# Substitutions in a minibinder against an acyl carrier protein

Our target was an acyl carrier protein from Streptosporangiaceae: MIVRIVPVHRFYGSSLVIRQQISEQVRQLILAQRISAEIREVPESASLTYDLGLDSLQLASLIAAIKEKIADMEFTPWYVDSGRNGQDTVGGLVDYIAERVVRTPADTVADQS

The minibinder began as: PSLERIMARLARRFEGNPDLARFVDFAYTLFLIKNADKGGITKEDFREFLEENEDELRSYFRDLIGRISPEEFRELLRALDSQ

All the structures and outcomes you will see are computed predictions, untested by experiment.

## Aspartate in place of Tyr60

With aspartate in place of Tyr60, on helix 3, the binder was predicted to bind far better, and this design became the parent sequence. Both side chains rested against the target's Val80, but now the binder's Leu64 reached that valine too. Perhaps removing the bulky ring let the surfaces settle closer, and a negative charge may have suited the neighbourhood of the target's Arg84.

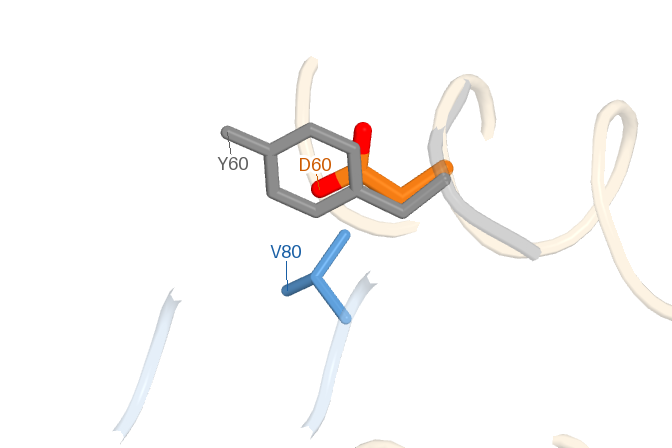
Aspartate (new, orange) in place of Tyr60 (old, gray), with the target's Val80 (blue). Throughout, dashed lines are the polar contacts of just the one model drawn; the text goes by what most predictions agree on, which may be fewer bonds.

## Glutamine in place of Leu32

What glutamine in place of Leu32 did to predicted binding was weaken it greatly. The leucine, on helix 2, had covered the target's Ser56 and Leu57. Glutamine only grazed them, and the binder's Thr29 also lost its packing against that serine. A polar amide was probably a poor partner for the target's greasy Leu57, and the leucine stayed.

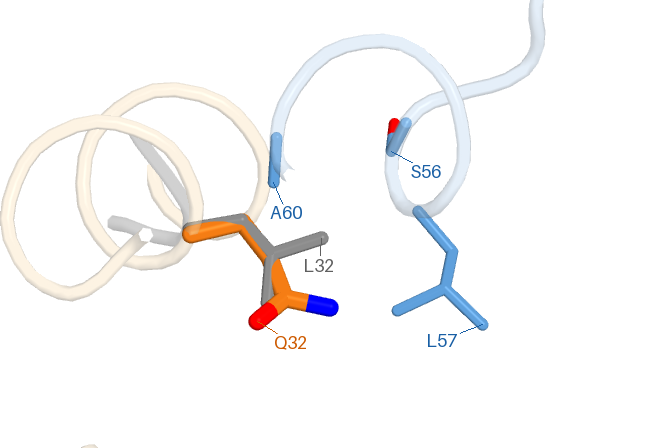
Glutamine in place of Leu32, with the target's Ser56, Leu57 and Ala60.

## Phenylalanine in place of Glu4, glutamate in place of Leu64

When phenylalanine in place of Glu4 and glutamate in place of Leu64 were modelled, the complex was essentially unaffected, and neither was kept. On helix 1, phenylalanine met the target's Leu57 just as Glu4 had. In the loop after helix 3, Glu64 still lay against the target's Arg84 but let go of its Val80.

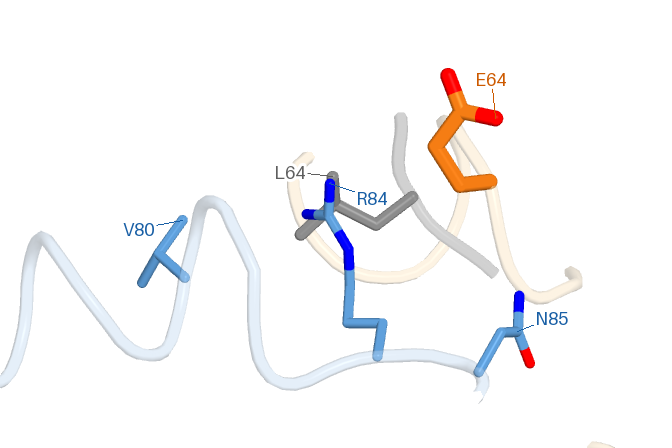
Glutamate in place of Leu64, with the target's Val80, Arg84 and Asn85.

## Leucine in place of Thr29, valine in place of Ala36

With leucine in place of Thr29 on helix 2 and valine in place of Ala36 in the following loop, the modelled binder appeared to hold far less tightly and could not be placed reliably. Threonine had hydrogen-bonded to the target's Ser56 and touched its Tyr79, while alanine had faced its Ile63 and Ala64. Leucine has no hydroxyl for that bond, making it a suspect, though it was never tried alone.

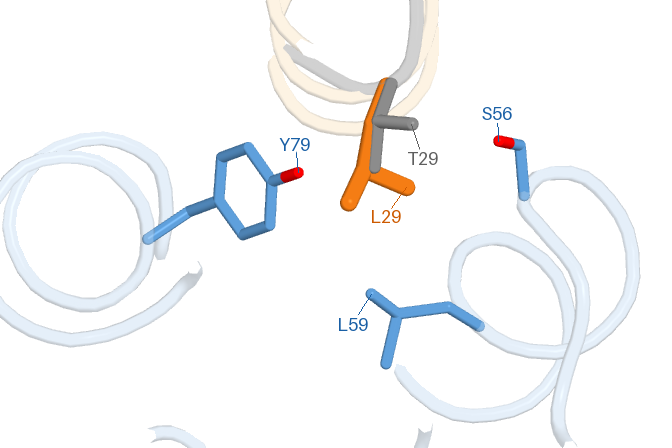
Leucine in place of Thr29, laid onto the earlier pose, with the target's Ser56, Leu59 and Tyr79.

## Histidine, tyrosine, arginine and glutamine at 28, 30, 33 and 65

Next came histidine in place of Tyr28, tyrosine in place of Leu30, arginine in place of Ile33 and glutamine in place of Ile65. This design was predicted to bind far worse, with no dependable arrangement on the target. On helix 2, Leu30 and Ile33 had filled a largely hydrophobic surface including the target's Leu59, Ile63, Phe75, Tyr79 and Val80. A charge and a larger ring could both be costly there, although we cannot separate the four substitutions.

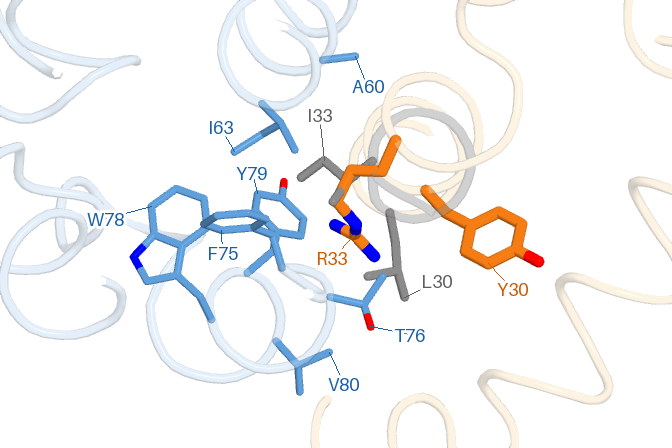
Arginine in place of Ile33 and tyrosine in place of Leu30, laid onto the earlier pose, with target residues including Ile63, Phe75 and Tyr79.

## Alanine in place of Lys34

Alanine in place of Lys34 left predicted binding about as it was, and the parent sequence stood. This helix 2 lysine had leaned on the target's Thr76, which alanine scarcely reached, so that contact seemed to contribute little.

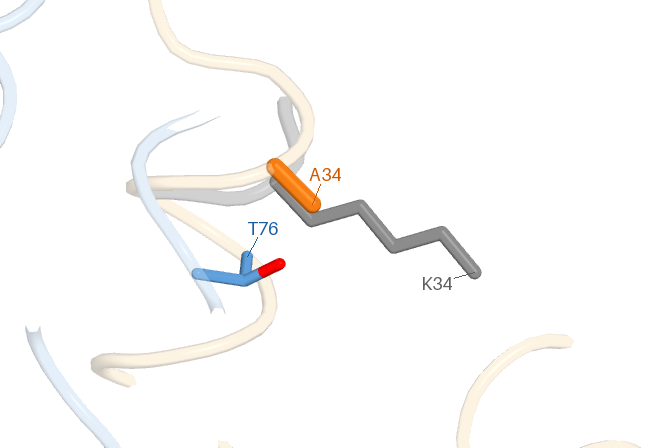
Alanine in place of Lys34, with the target's Thr76.

## Lysine in place of Glu4, glutamate in place of Leu64

When lysine in place of Glu4 and glutamate in place of Leu64 were modelled, the complex was stabilized, and both entered the parent sequence. Lys4 kept the contact with the target's Leu57, while Glu64 traded the target's Val80 for a salt bridge with its Arg84. Recall that the same glutamate, paired with Phe4, had brought neither bridge nor gain. The residue at binder position 4 therefore mattered, perhaps through its charge.

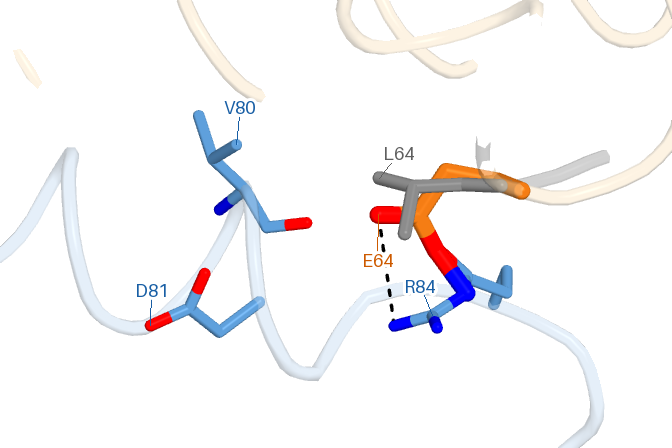
Glutamate in place of Leu64, with the target's Val80, Asp81 and Arg84.

## Aspartate, valine, isoleucine and arginine at 4, 33, 34 and 64

With aspartate in place of Lys4, valine in place of Ile33, isoleucine in place of Lys34 and arginine in place of Glu64, the computed grip was far looser and the binder's placement uncertain. Arginine put a positive charge where the target's Arg84 had found a negative partner, and valine shortened a central hydrophobic side chain. Either could have hurt, as could the other substitutions.

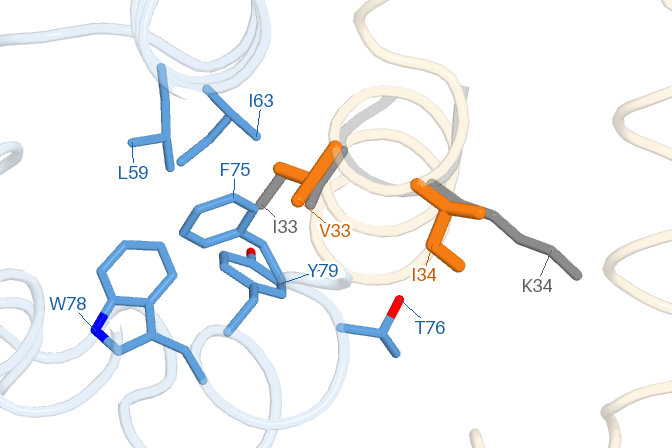
Valine in place of Ile33 and isoleucine in place of Lys34, with target residues including Ile63, Phe75, Thr76 and Tyr79.

## Tryptophan, valine, aspartate and phenylalanine at 26, 36, 65 and 76

With tryptophan in place of Phe26, valine in place of Ala36, aspartate in place of Ile65 and phenylalanine in place of Leu76, the binder was expected to bind better. All four were carried forward.

On helix 2, tryptophan's larger ring kept the target's Tyr79 and extended to its Gly83. Val36 stayed on the target's Ala64 while exchanging Ile63 for Lys67. The binder's Phe61 came to lie against the target's Arg84, as binder positions 64 and 65 gave up that packing. Phe76, on helix 4, made no lasting contact. Fuller coverage of the patch's edges may explain the gain, but the credit belongs to the group.

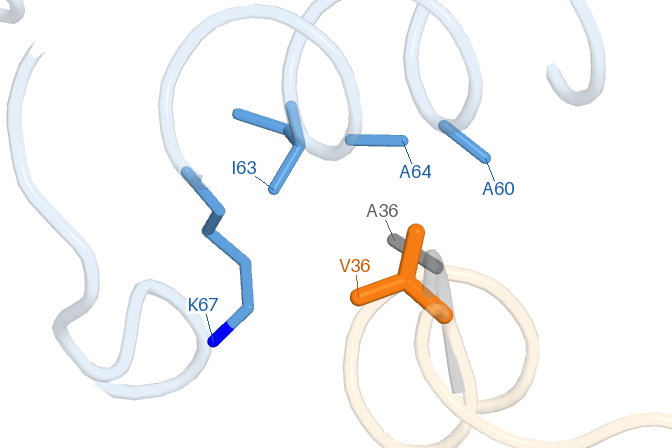
Valine in place of Ala36, with the target's Ala60, Ile63, Ala64 and Lys67.

## Glutamine in place of Glu72

What glutamine in place of Glu72 did to predicted binding was very little, and it was not kept. Neither side chain at this helix 4 position steadily touched the target.

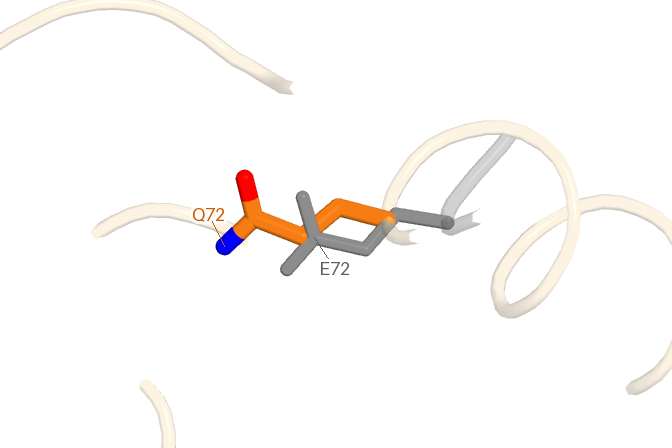
Glutamine in place of Glu72, with no target residue near enough to draw.

## Valine in place of Met7

When valine in place of Met7 was modelled, the complex was about as stable as before, so methionine stayed. Neither residue engaged the target from this spot on helix 1. Elsewhere, the binder's Lys4 gained a salt bridge to the target's Asp55, while the binder's Asp25 and Ile33 lost contacts with the target's Ser56 and Leu59, respectively. These shifts may have been minor or have cancelled.

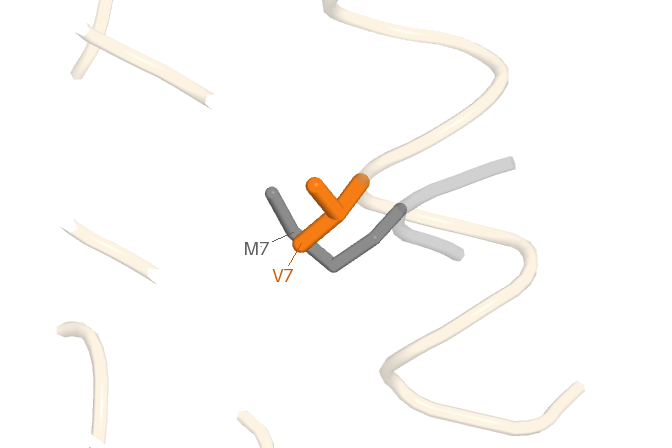
Valine in place of Met7, with no target residue close enough to show.

## Isoleucine in place of Ala11, leucine in place of Asp25

With isoleucine in place of Ala11 and leucine in place of Asp25, the modelled binder appeared to hold about as tightly, and the parent sequence remained. Position 11, on helix 1, lay outside the interface. On helix 2, leucine gave up Asp25's hydrogen bond to the target's Ser56, suggesting that this bond was dispensable.

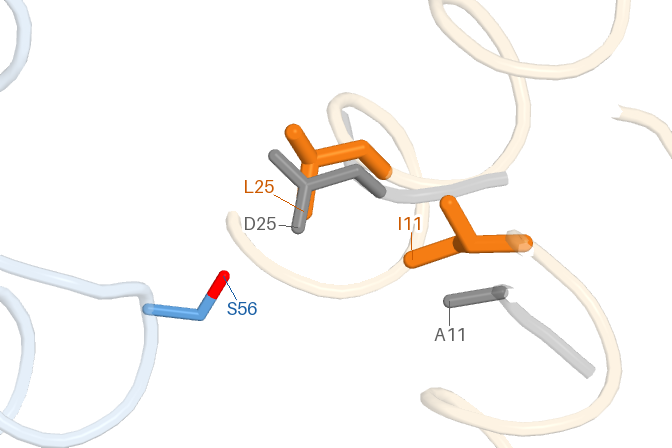
Leucine in place of Asp25 and isoleucine in place of Ala11, with the target's Ser56.

## Valine in place of Ile68

With valine in place of Ile68, the binder was predicted to bind much the same, and the substitution was dropped. It trimmed one carbon from a loop residue that had no persistent target contact before or after.

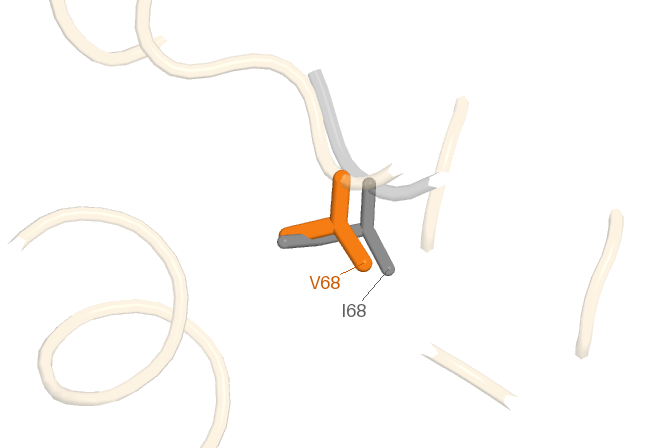
Valine in place of Ile68, with no target residue within drawing range.

## Alanine in place of Lys34, glutamate in place of Asp55

Alanine in place of Lys34, with glutamate in place of the binder's Asp55, left computed binding roughly unchanged, and neither was adopted. Once again, loosening the contact with the target's Thr76 seemed harmless. On helix 3, neither acidic side chain settled against the target.

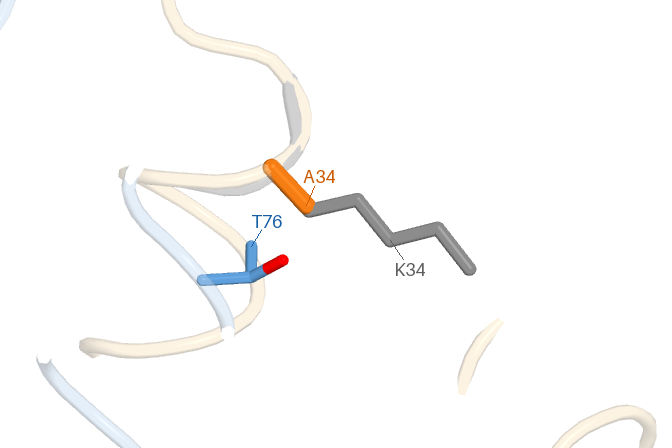
Alanine in place of Lys34, beside the target's Thr76.

## Isoleucine, asparagine, arginine and asparagine at 25, 37, 61 and 63

When isoleucine in place of Asp25, asparagine in place of both Asp37 and Asp63, and arginine in place of Phe61 were modelled, the complex was strongly destabilized. In the binder's loops, Asn37 lost the salt bridge to the target's Lys67, Asn63 lost the hydrogen bond to its Asn85, and Arg61 left its Arg84, possibly repelled by the like charge. Binder position 25 shed its bond to the target's Ser56, and the binder's Asp60 slipped off the target's Val80. Since position 25 had tolerated leucine, the loop substitutions were the likelier causes.

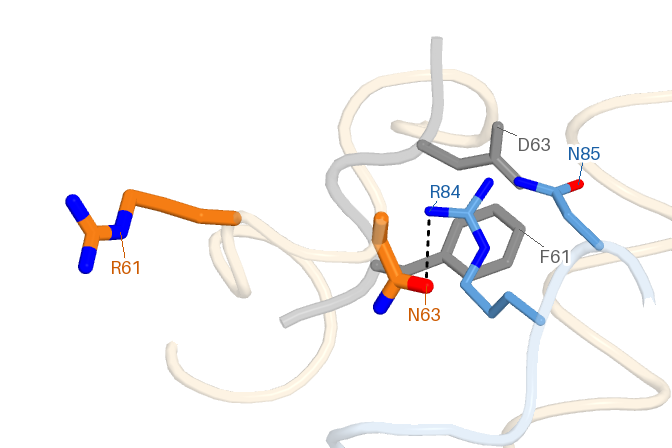
Asparagine in place of Asp63 and arginine in place of Phe61, with the target's Arg84 and Asn85.

## Glutamate, alanine, lysine and leucine at 29, 30, 60 and 65

With glutamate in place of Thr29, alanine in place of Leu30, lysine in place of Asp60 and leucine in place of Asp65, the binder was predicted to hold far less tightly. It also sat differently: Glu29 paired with the target's Lys67, Lys60 with its Asp55, and Ala30 and Leu65 met its Leu57 and Ala64. The new salt bridges apparently could not repay the loss of the original fit around the target's Tyr79 and Val80.

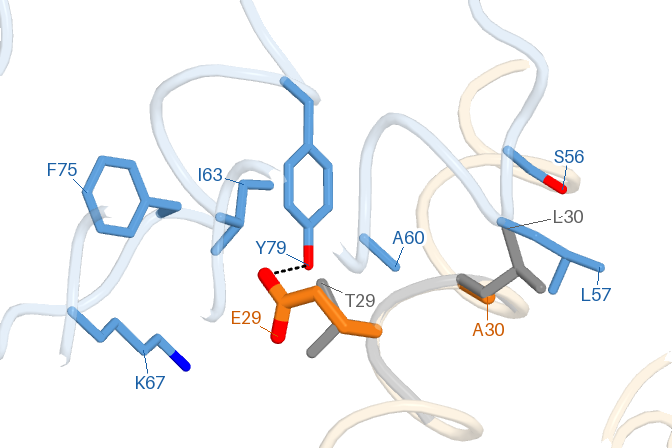
Glutamate in place of Thr29 and alanine in place of Leu30, with the old binder laid onto the new pose and target residues including Leu57, Ile63, Lys67 and Tyr79.

## Glutamine in place of Leu30, lysine in place of Gly66

With glutamine in place of Leu30 and lysine in place of Gly66, the binder was expected to bind far worse. Glutamine kept the target's Tyr79 but lost its Thr76 and Val80. The binder's Ile33 and Lys34 also left that threonine, and its Phe61 left the target's Arg84. A polar group in the hydrophobic centre was the likely trouble, although replacing glycine could have altered the loop without touching the target.

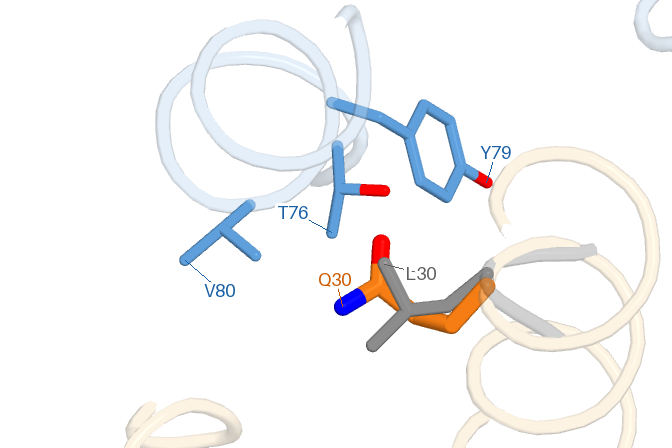
Glutamine in place of Leu30, with the target's Thr76, Tyr79 and Val80.

## Leucine in place of Asp25, alanine in place of Lys34

What leucine in place of Asp25 and alanine in place of Lys34 did to predicted binding was leave it about the same, so the parent sequence stood. The new residues only brushed the target's Ser56 and Thr76. Even together, the original contacts at these helix 2 positions seemed expendable.

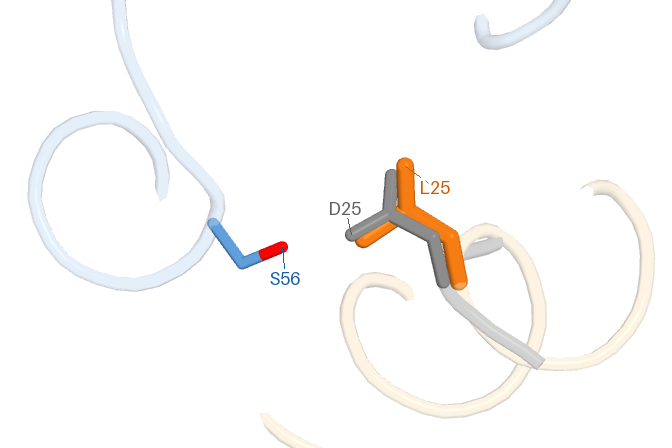
Leucine in place of Asp25, with the target's Ser56.

## What the predictions favored

The best design overall, predicted to bind far better than the start, was: PSLKRIMARLARRFEGNPDLARFVDWAYTLFLIKNVDKGGITKEDFREFLEENEDELRSDFRDEDGRISPEEFREFLRALDSQ

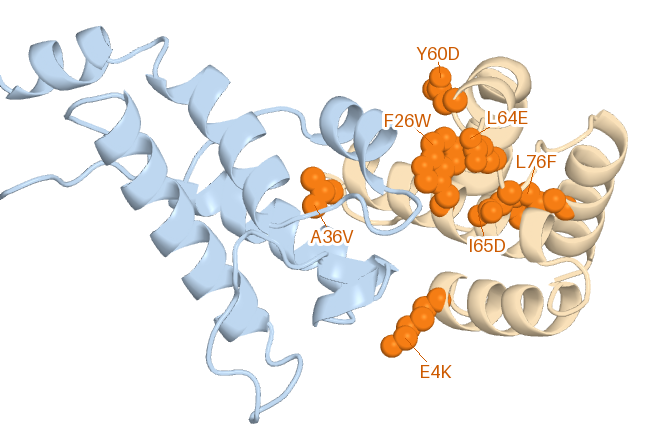
The whole final complex, with the target pale blue, the binder pale orange and side chains that differ from the start as orange spheres.

This binder carried Lys4, Trp26, Val36, Asp60, Glu64, Asp65 and Phe76. Of those, only Asp60 was tried alone, and it gave the largest predicted gain.

Above all, the predictions favored a hydrophobic face on helix 2: Leu30 against the target's Thr76, Tyr79 and Val80, Leu32 against its Leu57, and Ile33 against its Leu59, Ile63 and Phe75. Beside them, the binder's small, polar Thr29 hydrogen-bonded to the target's Ser56. The evidence was cleanest for Leu32, since the others changed only in groups.

Around that face, they favored larger nonpolar side chains at binder positions 26 and 36, as part of a group, and lysine at 4 together with glutamate at 64. Near the target's Val80, Arg84 and Asn85, they favored an acidic binder stretch that retained Phe61, and opposite its Lys67, an aspartate at 37. Binder positions 25 and 34 tolerated leucine and alanine, respectively.

The changes to avoid, by these predictions, were polar or charged side chains at binder positions 30, 32 and 33, larger replacements for Thr29, and positive charges facing the target's Arg84.